# Nanobody mutations against an L7Ae family protein

The target was an L7Ae/L30e/S12e/Gadd45 family protein from Bacillota.

Target sequence: MPTSMQTLLGFAKKAGKLAAGESAVEAMLKRGIVNLVILAEDLPEKRKSYWLRRCDHLNVDSLTLGTKDELGRALGLSPRSILAVTDTQMAQAIKLKGKQIT

Starting nanobody, numbered sequentially rather than by an antibody scheme: QVQLVESGGGLVQAGGSLRLSCAASGYTSSIFMYGWFRQAPGKEREGVAAMDLELGILLYADSVKGRFTISRDKGKNTVYLQMDSLKPEDTATYYCAAALDGRGYSPFDHWGQGTQVTVSS

A model of the two together, with the target as the first chain:
């Protein structure tokens, strides 16, 4: 994961625009305030499919980015399998940087 | 290395304005993001505003949207935080930070000393 992506994720967390973990993400999806869901690359396919279907039903964008360890480290946390971004501009910035990773 | 020096803090009444400055010196061409953070006593440091130089976009915390504006004078290597419609809850030490292409997982690796902003009712 590039340093510029790590920095952006870290800022989003520090600005109160990023939640981490399945319980937090589910709660925010129910509130309808999520602009982007981020899934770890090493999430089991069954769990990844569950979240992809959930996001699709709610019309919420999703992407796969980094391992659980990389996502946790970017946020100063233990490993995290799923993140939710609750700001439109930050979600768009993350998506743009993610395309550059391929 | 990069050095950051904040200035412009002070005491102001609610509804007032302040403009913070962050002068950057050293190897500033490597900076890809500037950030303003704040920390009140007994609270965690929080992100306030950021300028992503790679994408050319500005980012704000919800608590300051529409009141605060981050800007940059490229010729002076200075980043500003214009703070309007100030509230007592904006009282904090404000820090300027910069991110360079580092080898760690730290979001921002260069920090100023901080400048105090106090908003009285």
């Amino acid at each position: 994961m590039p340093t510029s992506m790590q920095t952006l994720l870290g800022f989003a967390k520090k600005a109160g625009k990023l939640a981490a973990g399945e319980s937090a993400v589910e709660a925010m999806l129910k509130r309808g305030i999520v602009n982007l869901v981020i899934l770890a690359e090493d999430l089991p396919e069954k769990r990844k499919s569950y979240w992809l279907r959930r996001c699709d039903h709610l019309n919420v964008d999703s992407l796969t980015l980094g391992t659980k360890d990389e996502l946790g480290r970017a946020l100063g946390l233990s490993p995290r399998s799923i993140l939710a971004v609750t700001d439109t501009q930050m979600a768009q910035a993350i998506k743009l940087k993610g395309k550059q990773i391929t | 290395q990069v050095q950051l020096v904040e200035s412009g803090g002070g005491l102001v009444q609610a509804g007032g304005s302040l403009r913070l400055s962050c002068a950057a010196s050293g190897y500033t061409s490597s900076i890809f993001m500037y950030g303003w953070f704040r920390q009140a006593p007994g609270k965690e440091r929080e992100g306030v505003a950021a300028m992503d130089l790679e994408l050319g976009i500005l980012l704000y915390a919800d608590s300051v949207k529409g009141r605060f504006t981050i800007s940059r004078d490229k010729g002076k290597n200075t980043v500003y935080l214009q703070m309007d419609s100030l509230k007592p809850e904006d009282t904090a030490t404000y820090y300027c930070a910069a991110a360079l292409d580092g080898r760690g997982y730290s979001p921002f690796d260069h920090w100023g000393q901080g400048t105090q902003v106090t908003v009285s009712s």

All binding outcomes came from predicted interfaces, so structures and outcomes alike were computed, not measured.

## Design 1: E54P

The starting nanobody was the first template. E54P put proline in place of a CDR2 glutamate that formed a salt bridge with target K97. The mutation was predicted to make binding far weaker. Proline made no lasting contact with the target, and a new backbone hydrogen bond from binder G104 to target T3 apparently could not offset the lost charge pair.

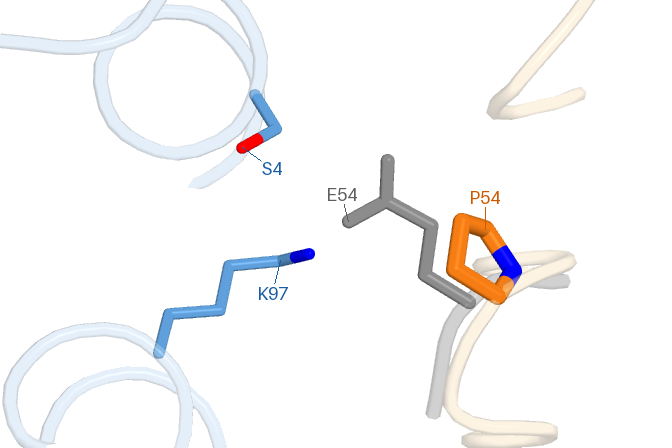
E54P beside target S4 and K97, with the old side chain in gray, the new one in orange and target residues in blue. Each close-up shows one of several predicted models, with close polar atoms joined by dashes; the text counts only contacts that most of the models share.

## Design 2: A50F

A50F enlarged a CDR2 alanine that lay against target F11. Here the mutation sharply lowered predicted binding. No reliable bound structure emerged, but a plausible explanation was that F11 left room for a methyl group and not a second ring.

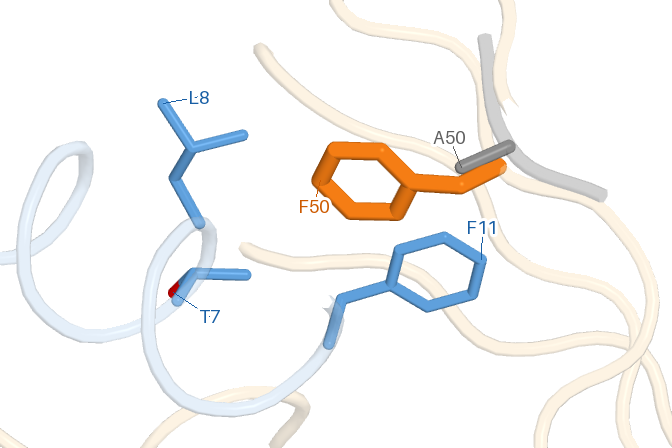
A50F with target T7, L8 and F11.

## Design 3: L59E

L59E replaced a CDR2 leucine that touched target F11, Q89 and M90. Introducing glutamate brought a steep decline in computed binding. The binder could not be placed with confidence, perhaps because burying a charge against phenylalanine and methionine was too costly.

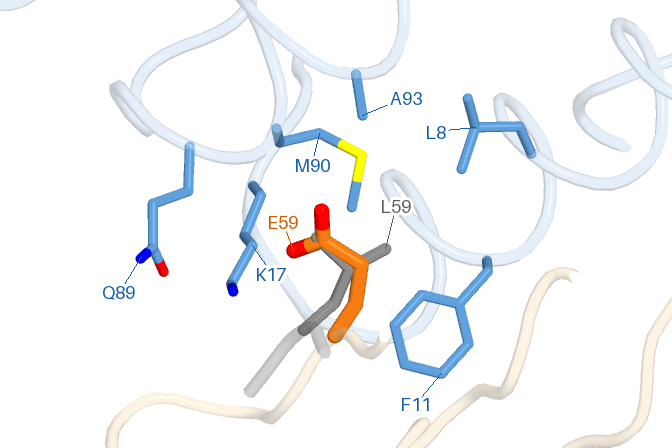
L59E with target L8, F11, K17, Q89, M90 and A93.

## Design 4: L59D

L59D put a shorter acid in place of the same leucine, next to target F11, Q89 and M90. This variant's predicted binding was far weaker than the template's. Its placement was also uncertain, and the two acids together suggested that the patch disfavored negative charge at either length.

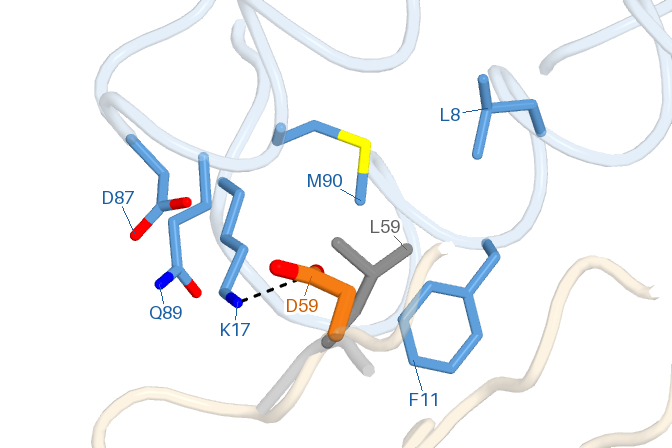
L59D with target L8, F11, K17, D87, Q89 and M90.

## Design 5: L55Y

L55Y changed the CDR2 leucine that rested on A93, L96 and K97 of a target helix. With tyrosine in place, the nanobody was expected to bind much worse. There was no dependable model of the complex, though the ring may have been too bulky for this spot.

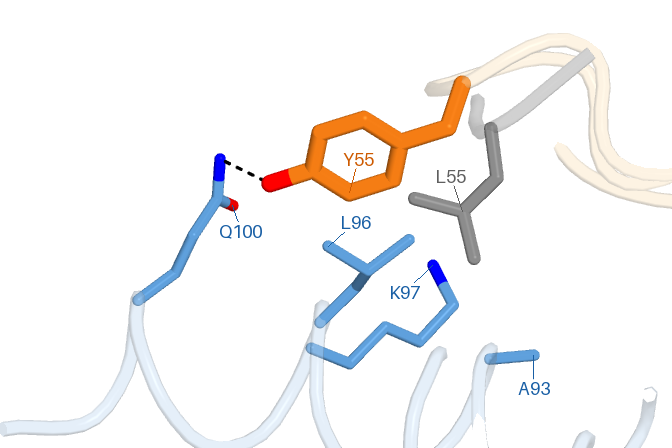
L55Y with target A93, L96, K97 and Q100.

## Design 6: E54Y

E54Y exchanged the glutamate paired with target K97 for tyrosine. Modelled with the target, the variant appeared to be a far weaker binder, leaving the starting nanobody as the template. No convincing binding arrangement was found. Removing the charge that complemented K97 was a likely cause, possibly compounded by the added bulk.

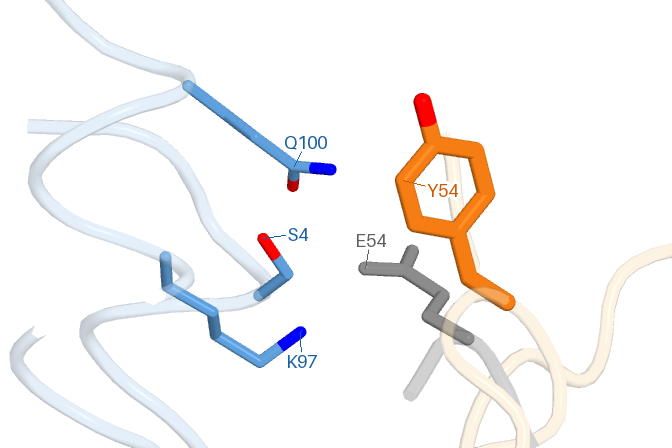
E54Y with target S4, K97 and Q100.

## Design 7: Y105E

Y105E replaced a CDR3 tyrosine that leaned on target Q6 and R73. The mutation was predicted to render the binder more potent, and this design became the template. E105 touched target G76 instead. A negative charge might have suited the neighborhood of R73, but no salt bridge appeared, so the contacts did not clearly explain the gain.

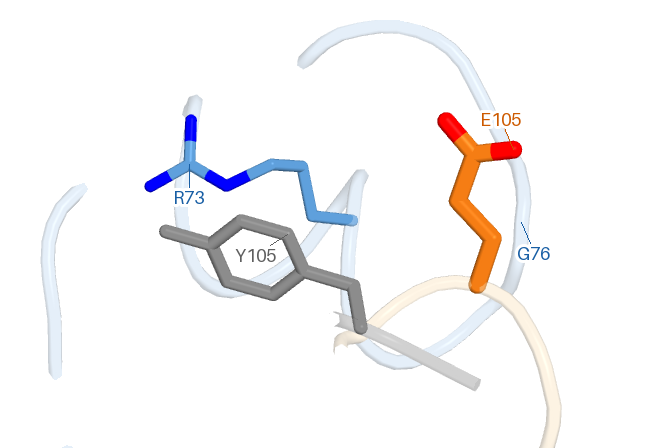
Y105E with target R73 and G76, the old binder superimposed on the new pose.

## Design 8: F32D

F32D removed a CDR1 ring that lay across target T3, S4 and T7. Here the mutation greatly lowered modelled binding relative to the Y105E template. Aspartate only grazed S4, and binder L55 lost its contact with target A93. The short, charged side chain probably could not cover this stretch of helix.

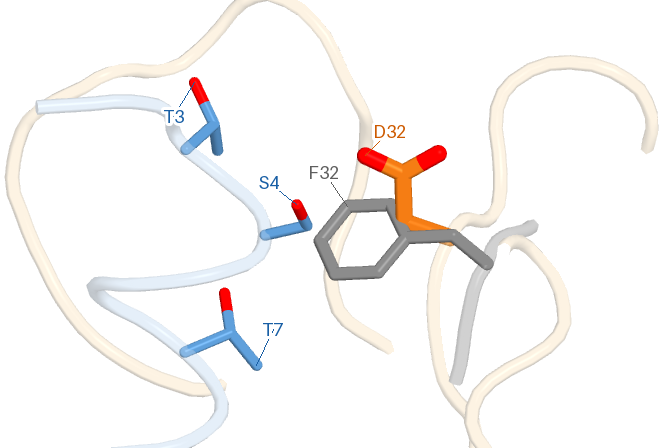
F32D with target T3, S4 and T7.

## Design 9: F32H

F32H swapped the same phenylalanine, over target T3, S4 and T7, for a smaller, polar ring. Introducing it gave no appreciable shift in predicted binding, and the template kept F32. Histidine retained all three contacts and added a hydrogen bond to T7. A flat ring seemed to be what mattered, with the new bond perhaps only repaying the cost of shedding water.

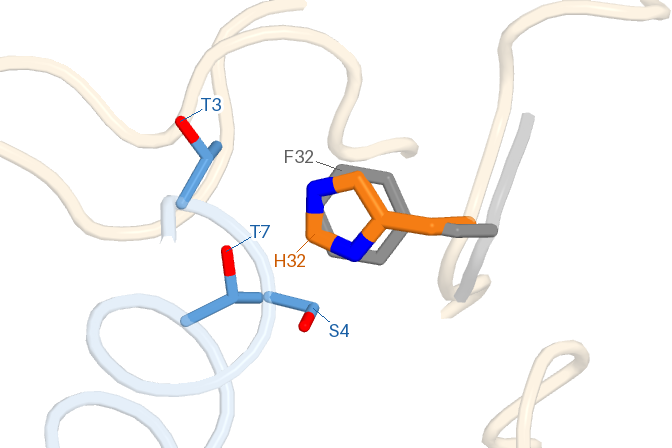
F32H with target T3, S4 and T7.

## Design 10: L55F

L55F substituted phenylalanine for the leucine on target A93, L96 and K97. The computed binding of this variant fell far below the template's. The ring touched L96, K97 and Q100 but no longer A93, and binder E54 lost a hydrogen bond it made to target S4 in the template. As with tyrosine, the aromatic group was probably too large to sit where leucine had.

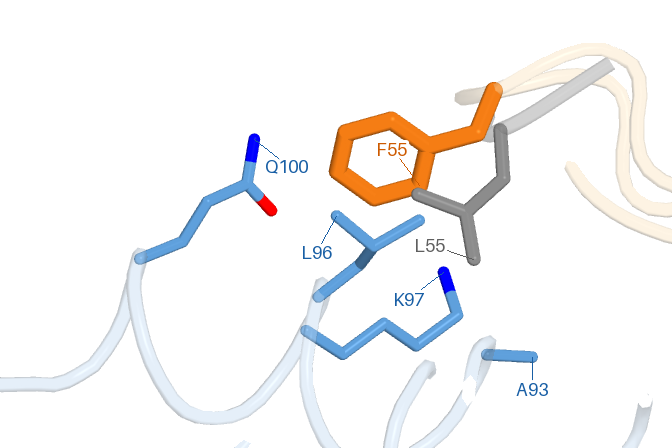
L55F with target A93, L96, K97 and Q100.

## Design 11: F32L

F32L traded the ring covering target T3, S4 and T7 for a branched hydrocarbon. With leucine there, the design was predicted to bind worse than the template. L32 reached T3 and S4 but not T7, and the backbone hydrogen bond from binder P107 to T7 also disappeared. Hydrophobicity alone apparently did not replace the reach and shape of a ring.

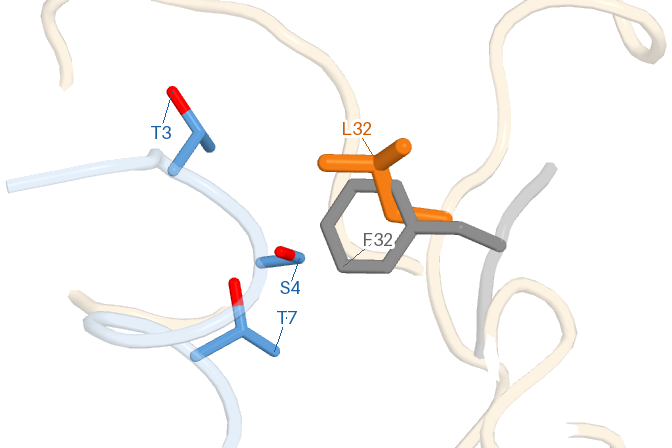
F32L with target T3, S4 and T7.

## Design 12: F108E

F108E put an acid in place of the CDR3 phenylalanine that contacted target T7 and F11. In the modelled complex, the variant came out as a much weaker binder. Its position on the target was unresolved. Glutamate presumably gave up aromatic packing while bringing a charge to a nonpolar surface.

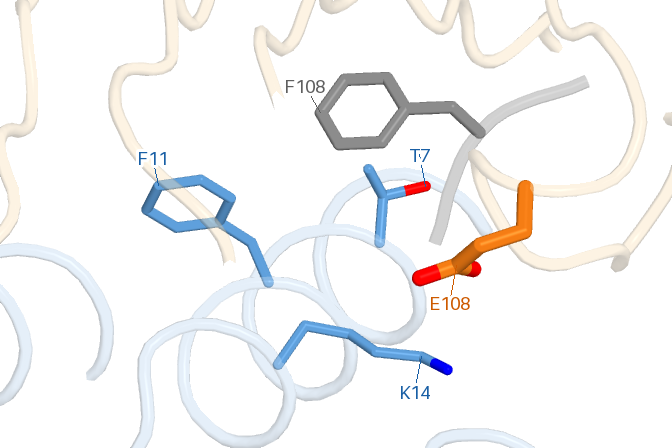
F108E with target T7, F11 and K14.

## Design 13: F108A

F108A cut the same side chain, which met target T7 and F11, back to a methyl group. The result was a large decline in predicted binding. Again no trustworthy complex emerged. Since alanine added no charge, loss of the ring was probably enough to explain both results at this position.

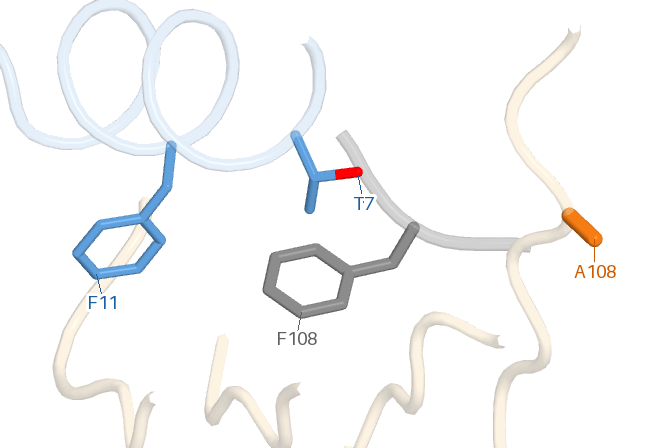
F108A with target T7 and F11, the variant superimposed on the template's pose.

## Design 14: M33F

M33F changed a CDR1 methionine that touched only target L8 in the template. This variant's expected binding was about on par with the template's, and M33 was retained. Phenylalanine contacted target T7 and F11 as well as L8. The contacts did not reveal why the broader footprint brought no benefit.

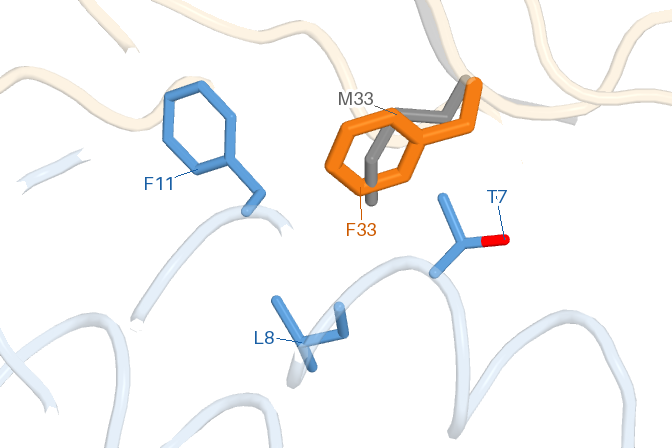
M33F with target T7, L8 and F11.

## Design 15: L55V

L55V shortened the leucine lying on target A93, L96 and K97. With valine in place, the nanobody was predicted to bind about the same, and the mutation was not carried forward. V55 kept A93 and L96 but lost K97, while binder I57 picked up target Q92. Set against the two aromatics, this suggested that the site suited compact aliphatic residues able to stay on A93.

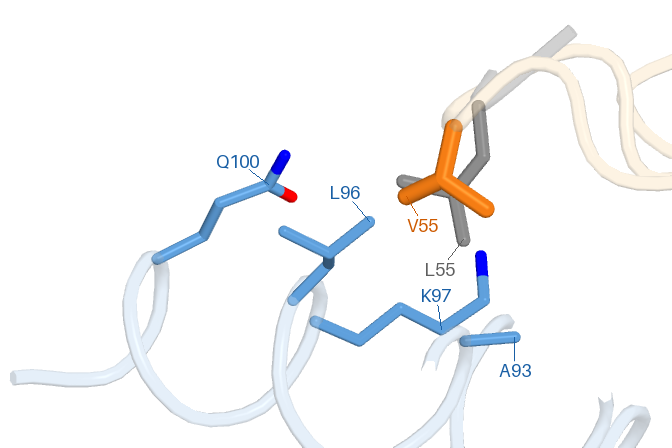
L55V with target A93, L96, K97 and Q100.

## Design 16: L59I

L59I replaced the leucine against target F11, Q89 and M90 with its isomer. Modelled on the target, this design looked far weaker than the template. Isoleucine held on to M90 alone. Branching closer to the backbone probably kept it from reaching F11 and Q89, implying that shape mattered even with size and hydrophobicity conserved.

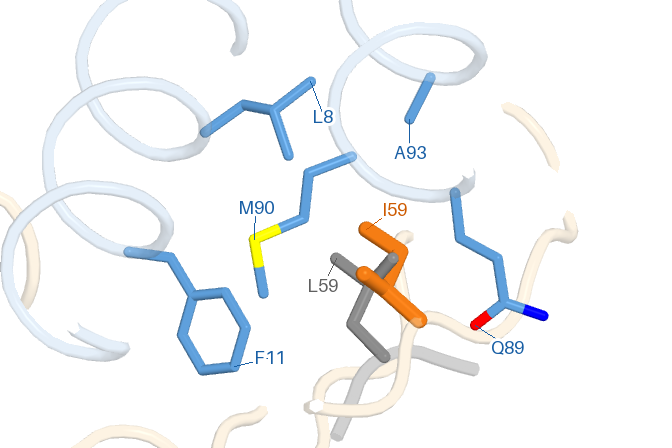
L59I with target L8, F11, Q89, M90 and A93.

## Design 17: P107G

P107G removed a CDR3 proline that touched target G10 and made a backbone hydrogen bond to target T7. The mutation was predicted to make the binder stronger, and it joined Y105E in the template. Glycine kept the hydrogen bond but gave up the G10 contact. A more flexible backbone may have let the loop settle better, although the contacts alone did not account for the improvement.

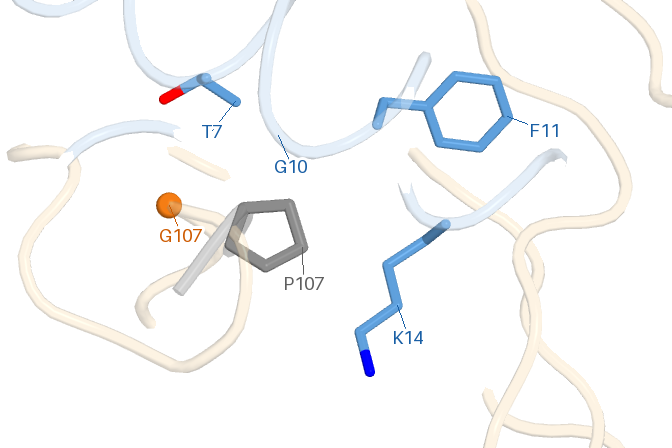
P107G with target T7, G10, F11 and K14.

## Design 18: E54L

E54L replaced the glutamate that hydrogen-bonded to target S4 and formed a salt bridge with target K97. Here the mutation lowered computed binding, so the template kept E54. Leucine merely brushed both residues, although binder A99 gained a contact with target T7. Like proline and tyrosine, it could not supply the carboxylate that this polar site seemed to prefer.

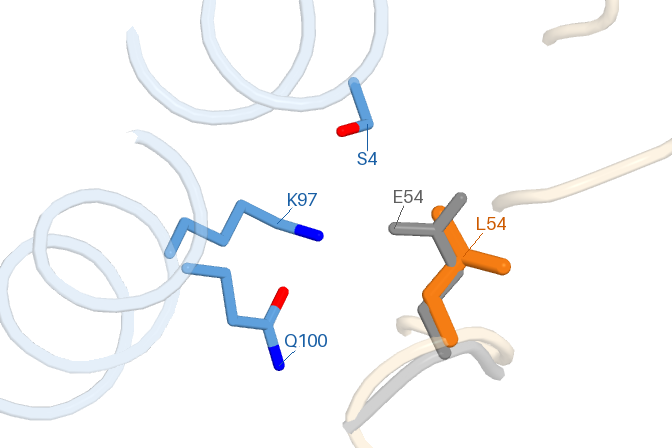
E54L with target S4, K97 and Q100.

## Design 19: L59H

L59H put histidine in place of the leucine contacting target F11, Q89 and M90. Introducing it improved predicted binding, and it was carried forward. H59 kept all three contacts and also reached target L8. Nearby, binder I57 gained a contact with Q89 and binder Y60 a backbone hydrogen bond to target K17, while binder D62 stopped packing against K17. The flat, largely neutral ring probably fitted the patch without the charge of the acids or the early branch of isoleucine.

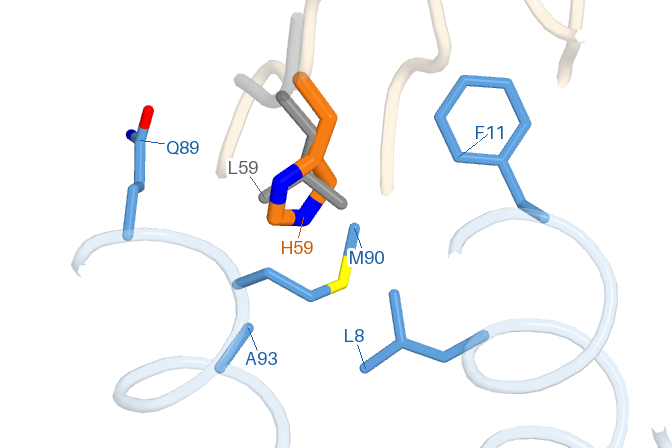
L59H with target L8, F11, Q89, M90 and A93.

## The resulting nanobody

The best design combined Y105E, P107G and L59H, and was predicted to bind far better than the starting nanobody, with a confidently modelled interface.

Final sequence: QVQLVESGGGLVQAGGSLRLSCAASGYTSSIFMYGWFRQAPGKEREGVAAMDLELGILHYADSVKGRFTISRDKGKNTVYLQMDSLKPEDTATYYCAAALDGRGESGFDHWGQGTQVTVSS

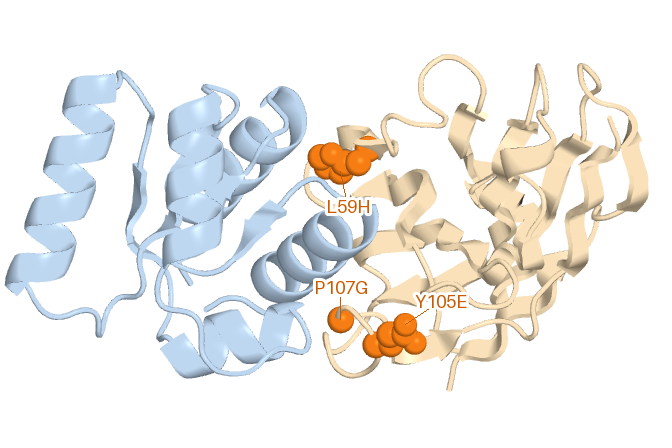
The whole final complex, with the target in pale blue, the binder in pale orange and the side chains changed by L59H, Y105E and P107G as orange spheres.

## What the predictions favored

The predictions favored close packing along the target helix running through T3, T7, L8 and F11. Binder F37, A50, H59 and F108 surrounded F11. Position 50 did better small, 108 needed its ring, and 59 did best with histidine, followed by leucine. Binder position 32 preferred a ring, either phenylalanine or histidine, while 33 accepted methionine or phenylalanine.

On the target helix bearing A93, L96 and K97, the models favored leucine or valine at binder position 55 and glutamate at 54, which joined binder D52 in pairing with K97. In CDR3 they preferred glutamate to tyrosine at 105 and glycine to proline at 107, for less certain reasons. Backbone hydrogen bonds, including binder G47 to target K14 and binder G107 to target T7, also tied the chains together.

The changes to avoid, by these predictions, were acids at binder positions 32, 59 and 108, aromatic bulk at 50 and 55, isoleucine at 59, removal of the ring at 32 or 108, and loss of the negative charge at 54.